Designing a nanobody against nitrous oxide reductase

Our target is a protein from Chitinophagaceae annotated as nitrous oxide reductase, and the sequence may represent just one domain.

Target sequence: MRYIALLIAAIYLMGCKSEFEPITYGKDPCEHCKMTIVDKRFACELLTEKGKPYKFDDLGCLLQWLKQNSNAGKNARLFIANYAAPDDKFLDAYQAKYIHSETLHTPMNGNYAAFESNAAAQDVAAQLQSNILTWNDLK

Starting nanobody, 116 residues: EVQLVESGGGQVETGGSLRLSCQASGSISSILLMAWFRQRPGKEREFVATILSRSGITTYGSSVKGRFTISRDNAKSTVYLQMNSLKPEDTAVYYCYALRPRPDSWGQGTQVTVSS

Structure prediction before any mutation:
């Protein structure tokens, strides 16, 4: 009886946890710049440790927001669109590979694009004459 | 500017095959990748497959992996989607897509209907 009650309580706690919230393009605003998120290639989302979602139209906005909201960023899960498959599932931003190029013309001029693999990043980096970056390089 | 023209859609029975084609024209040297997306009835547009312009590396959506193959013929500036083992849930409008730094391009779409 007590173990069943503990299991039910654990299920309730997990059920209150928010998962990745899909972005409604053309409707959802960027948390930082307040502009409507329209470009699927560059969108990102942060889930706080407590599961609250924050949405961004540009990695530059996410990075700036994190500097201004360090408490909310603590132990956060970060997701970013895959430039090579922009309508597919979002990438784990900590594991993604990045390029930075002015030719990307991102919504707020952060000018980063994210890729699932080094090989995919290399293909585009070569065409844009850019270098491959990791999450740790974005600081 | 890039123009994209899809063809090859139609009606096919469950388990059947179709081959979609997408011919690109215009400023095709600026294309970073070509892709197929689809929009099933009452659903949002979803990713199907990508092929990178330089390396030819391909990526597939989980619902089509192992059944669909994206390929290209550079001489014809054409990308193909070979769809095998078709299911009723593959019924959708299929869109060709060309990714460029700016602007990207969409085709008009081609209907695929898979009957029971």

Numbering runs sequentially along each chain, with no antibody scheme. The target's site combines loops, carrying K40, R41, Y83 to D87 and H105, with helical stretches at E102 to L104 and A119 to L128. Every structure and binding effect here is inferred by computation, and none is observed experimentally. Each step makes one substitution in the binder and compares it with the baseline, the best design so far.

We begin with T50P in CDR2, where the threonine hydrogen-bonds to the backbone of target A84. The predicted call is binding greatly weakened relative to the baseline. No reliable pose emerges. Proline has no hydrogen to donate and constrains the backbone, so it probably both removes the bond and distorts the strand.

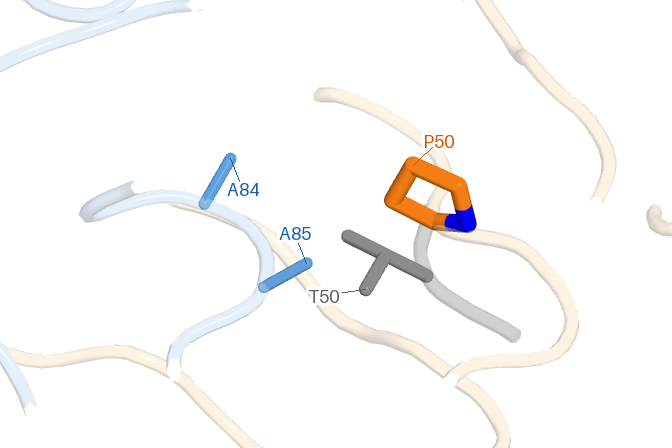
T50P beside target A84 and A85, with the old side chain in gray, the new one in orange and target residues in blue. Only one of the repeated predictions is pictured each time, with dashes for its possible hydrogen bonds; only those that persist from model to model count as bonds in the text.

Next is L33N in CDR1, whose leucine rests against target A84. This substitution yields a much looser predicted binder, with no dependable placement. A short polar amide is probably a poor replacement for a nonpolar surface against alanine.

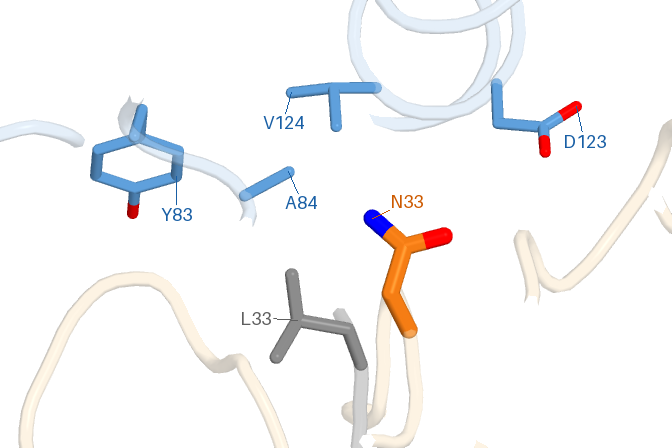
L33N with target Y83, A84, D123 and V124.

S53T changes a CDR2 serine that only grazes target D123 and Q127. Following it, the complex shows essentially unchanged predicted binding. Threonine brushes the same residues, suggesting that the extra methyl group is tolerated but has little to do. We keep serine.

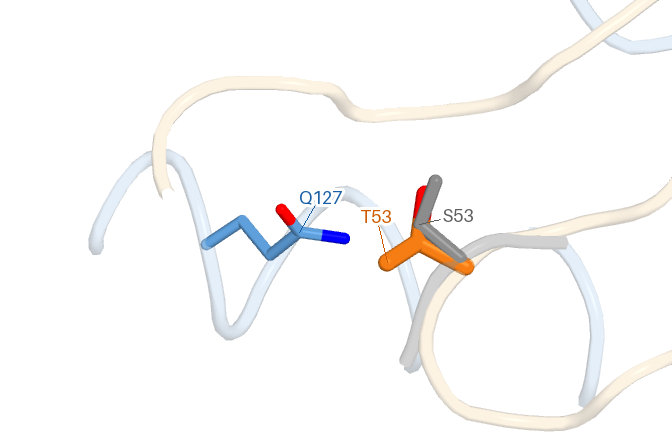
S53T near target Q127.

With L33E we return to the leucine against target A84. The computed verdict is binding far weaker than the baseline's, and the pose is uncertain. Burying a carboxylate beside alanine would mean shedding water with little compensation, a likely cost here.

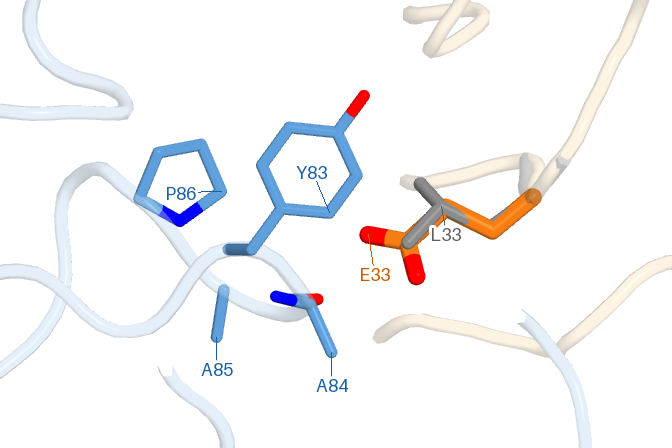
L33E laid onto the earlier design's pose, with target Y83, A84, A85 and P86.

R102T replaces a CDR3 arginine lying against target H105. It yields a binder predicted to be about equivalent to the baseline. Threonine also packs against H105, so this contact seems to need neither length nor charge. Arginine stays.

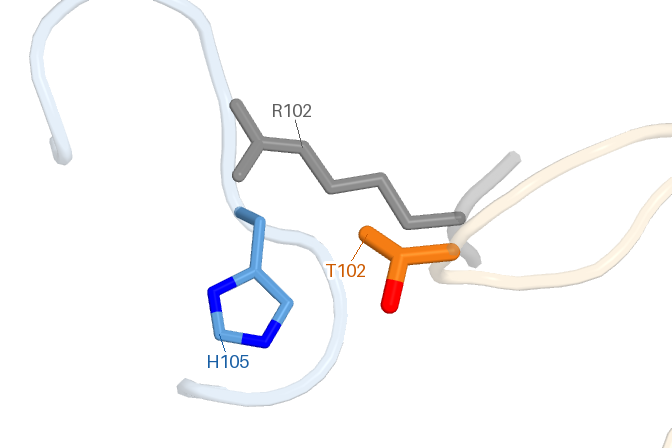
R102T beside target H105.

Now consider L52V in CDR2, where leucine sits against A120 and D123 on the target helix. After this substitution, modelled binding is severely impaired, and the binder cannot be placed with confidence. Valine is still nonpolar, but it is shorter and branches closer to the backbone, so it may not fill the same space.

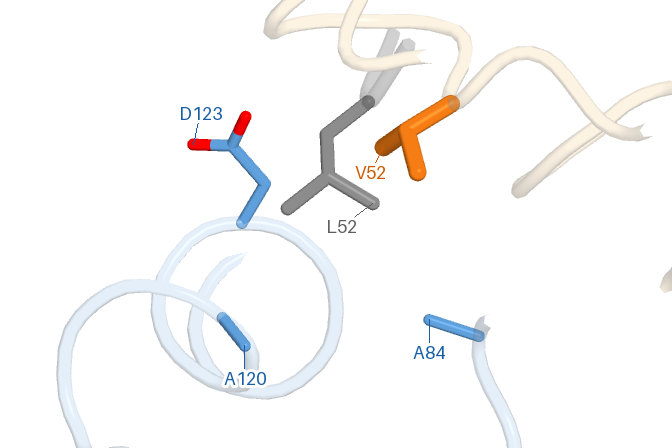
L52V with target A84, A120 and D123.

R100G alters a CDR3 residue whose backbone hydrogen-bonds to target R41. The prediction is weaker binding than the baseline, with no trustworthy pose. Glycine could in principle make the same backbone bond, so its added flexibility may be unsettling the loop.

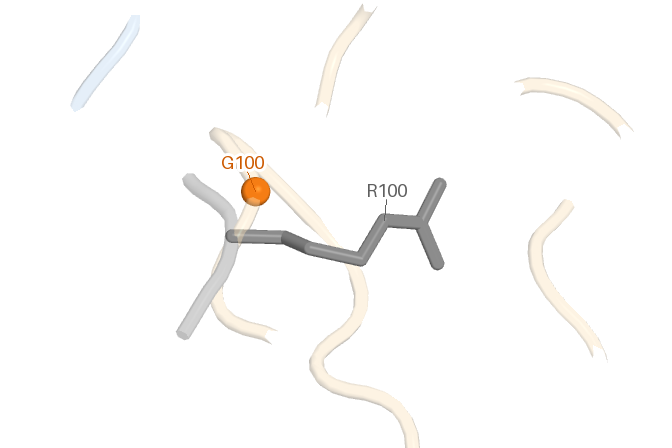
R100G, with no target residue close enough to be drawn.

L33Y again replaces the leucine that touches target A84. Applied to this binder, it yields a tighter predicted complex and becomes the baseline. Tyrosine packs against both Y83 and A84 of the target and hydrogen-bonds to the Y83 backbone. It apparently offers what asparagine and glutamate could not: a broad nonpolar face, with a polar group at the far end.

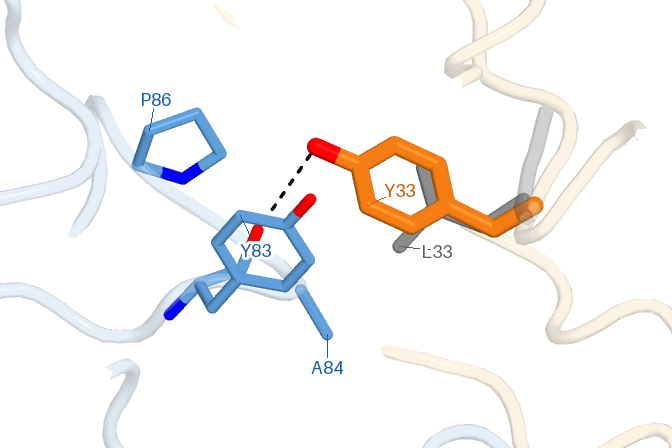
L33Y with target Y83, A84 and P86.

P103T changes a proline in the binder's CDR3 that has no persistent contact with the target. Following it, predicted binding improves, and we carry it forward alongside Y33. The threonine makes no lasting contact either, and binder P101 loses its packing against the target's own T103. The contacts do not explain the gain, though replacing proline might let the loop settle differently.

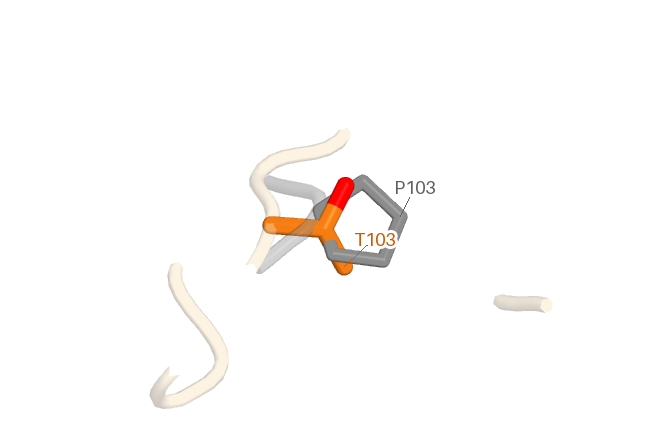
Binder substitution P103T, with no target residue near enough to be drawn.

G56E adds a side chain in CDR2, where glycine just brushes target D123. The computed call is binding greatly weakened against the baseline. Glutamate also only skims D123, while binder I57 gains contact with target A120 and binder F37 loses target P86. Repulsion between the acids could be responsible, as could losing a backbone shape that glycine allows.

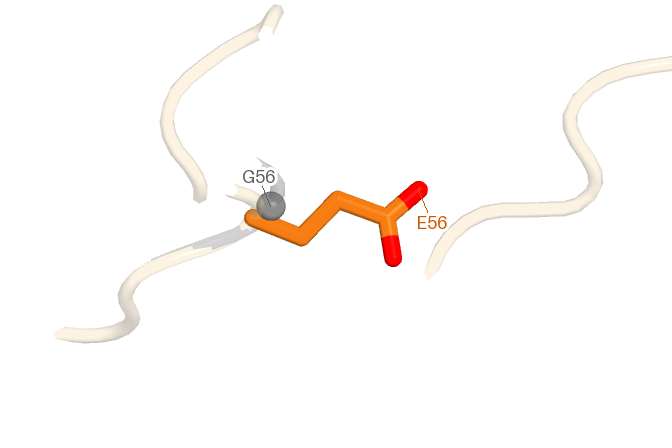
G56E, with no target residue within drawing range.

P101R replaces the CDR3 proline that, in this baseline, rests on target L128. It yields a far looser binder in the prediction, without a convincing pose. A compact, rigid ring probably suits that leucine, and steadies the loop, better than a long charged chain does.

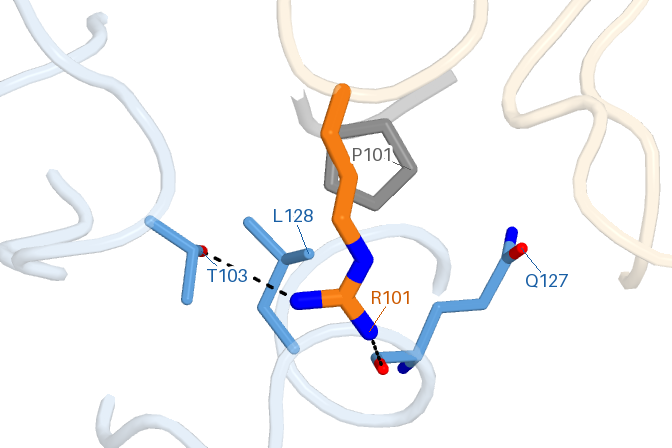
P101R with target T103, Q127 and L128.

Y97G removes a ring at the base of CDR3 that makes only glancing contact with target R41. Afterwards, the complex shows severely impaired predicted binding. Glycine has no stable target contact, and binder L99 loses target Y83, although binder D104 gains a salt bridge with R41. The tyrosine may matter mainly as a support for the loop.

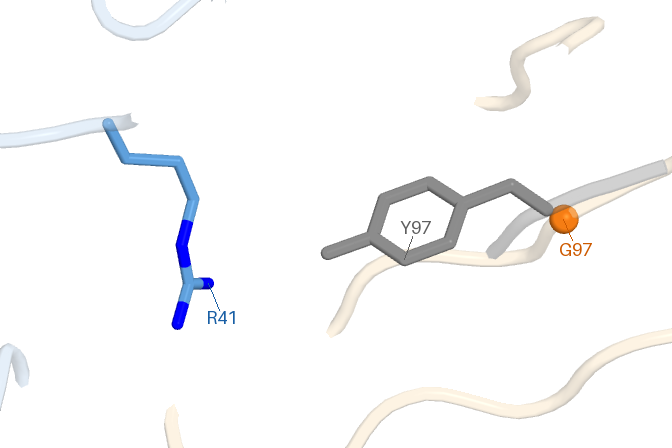
Y97G near target R41.

L52R revisits the leucine against target A120 and D123. Our predicted verdict is binding much weaker than the baseline's, with no settled pose. Arginine might seem a natural partner for aspartate, but it is probably too long and polar for this spot on the helix.

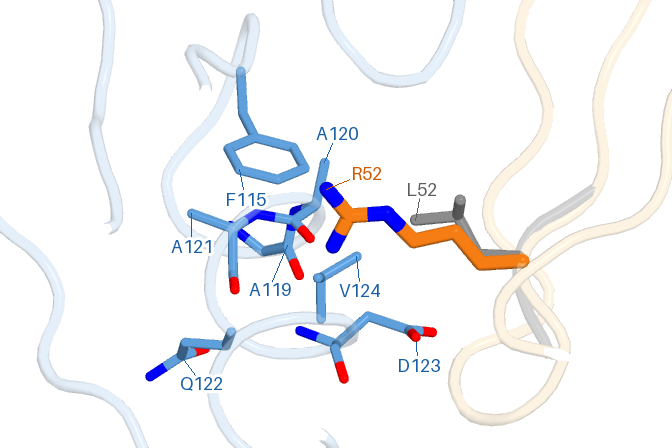
L52R laid onto the earlier design's pose, with target F115 and A119 through V124.

Y33F removes the hydroxyl from the tyrosine that packs on target Y83 and A84 and bonds to the Y83 backbone. This yields a looser predicted binder. Phenylalanine keeps the packing on both residues, but the hydrogen bond disappears, as does binder F37's contact with target P86. Because only the hydroxyl differs, we can infer that it contributes beyond the ring alone.

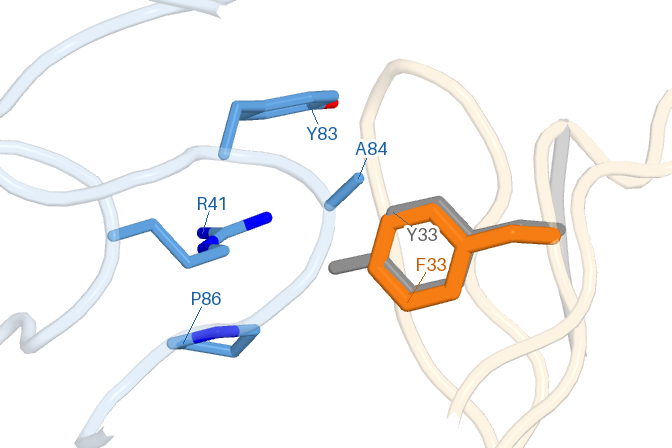
Y33F with target R41, Y83, A84 and P86.

L99V shortens a CDR3 leucine that presses against target R41 and Y83. Following it, the complex shows improved predicted binding, and this becomes the baseline. Valine makes only slight contact with either residue, so added packing is not the explanation. It may relieve crowding or favor a better loop shape.

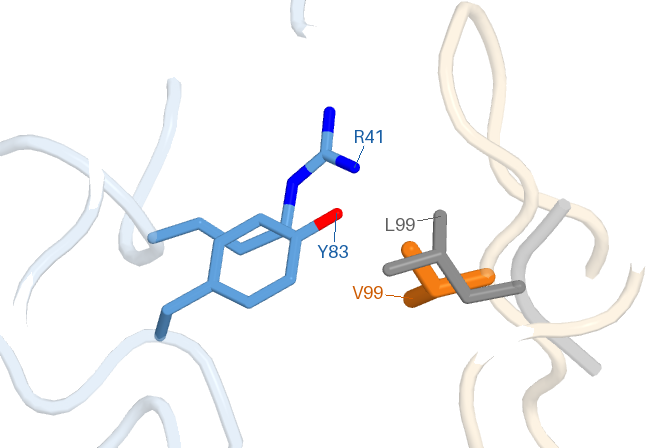
L99V with target R41 and Y83.

L52H puts an imidazole in place of the leucine on target A120 and D123. The modelled call is binding greatly weakened relative to the baseline, and no reliable pose is found. Taken with valine and arginine, this flat, polar ring suggests that the position depends on both leucine's shape and its nonpolar character.

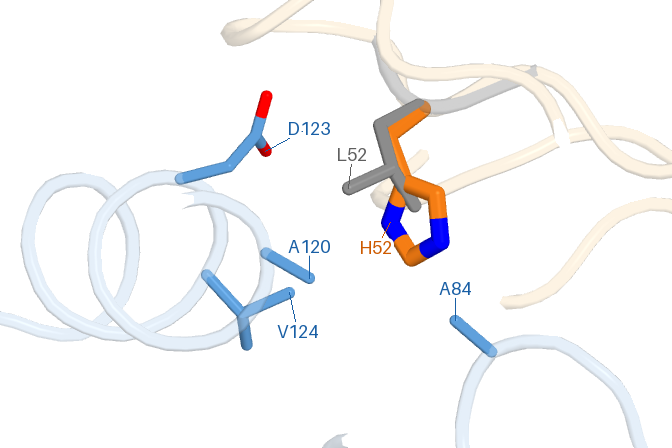
L52H laid onto the earlier design's pose, with target A84, A120, D123 and V124.

The best design overall carries L33Y, L99V and P103T. Its predicted binding is far better than that of the starting nanobody, and its interface is modelled with confidence.

Final sequence: EVQLVESGGGQVETGGSLRLSCQASGSISSILYMAWFRQRPGKEREFVATILSRSGITTYGSSVKGRFTISRDNAKSTVYLQMNSLKPEDTAVYYCYAVRPRTDSWGQGTQVTVSS

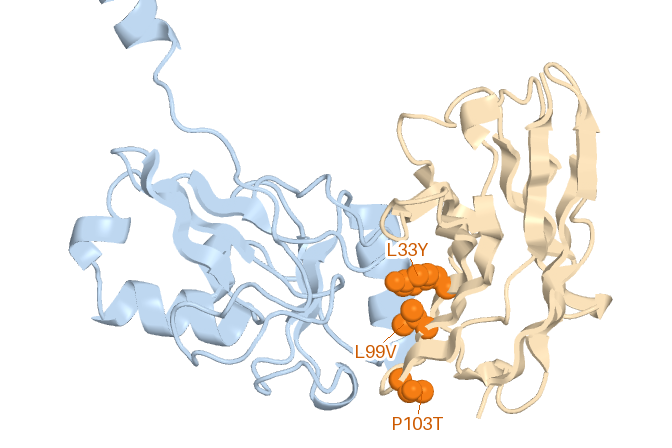
The whole final complex, with the target in pale blue, the binder in pale orange and side chains that differ from the start as orange spheres.

So what does this target want? At its Y83 to D87 loop, the predictions favor nonpolar packing combined with hydrogen bonds to the backbone, supplied by binder Y33 and T50. Along the target helix, they favor leucine at binder position 52, against A120 and D123. Binder L32, F37, F47, R54, S55 and I57 also contact these surfaces, with R54 and S55 hydrogen-bonding to D123, although none of those positions was varied.

In CDR3, the predictions favor proline at 101 against target T103 and L128, the smaller valine at 99, threonine at 103, and keeping Y97 and R100. Binder positions 53 and 102 each tolerate threonine. The predictions argue against proline at 50, asparagine or glutamate at 33, losing the Y33 hydroxyl, and valine, arginine or histidine at 52. They also disfavor glutamate at 56, arginine at 101, and glycine at 97 or 100, where the shape of the loop may matter as much as what touches the target.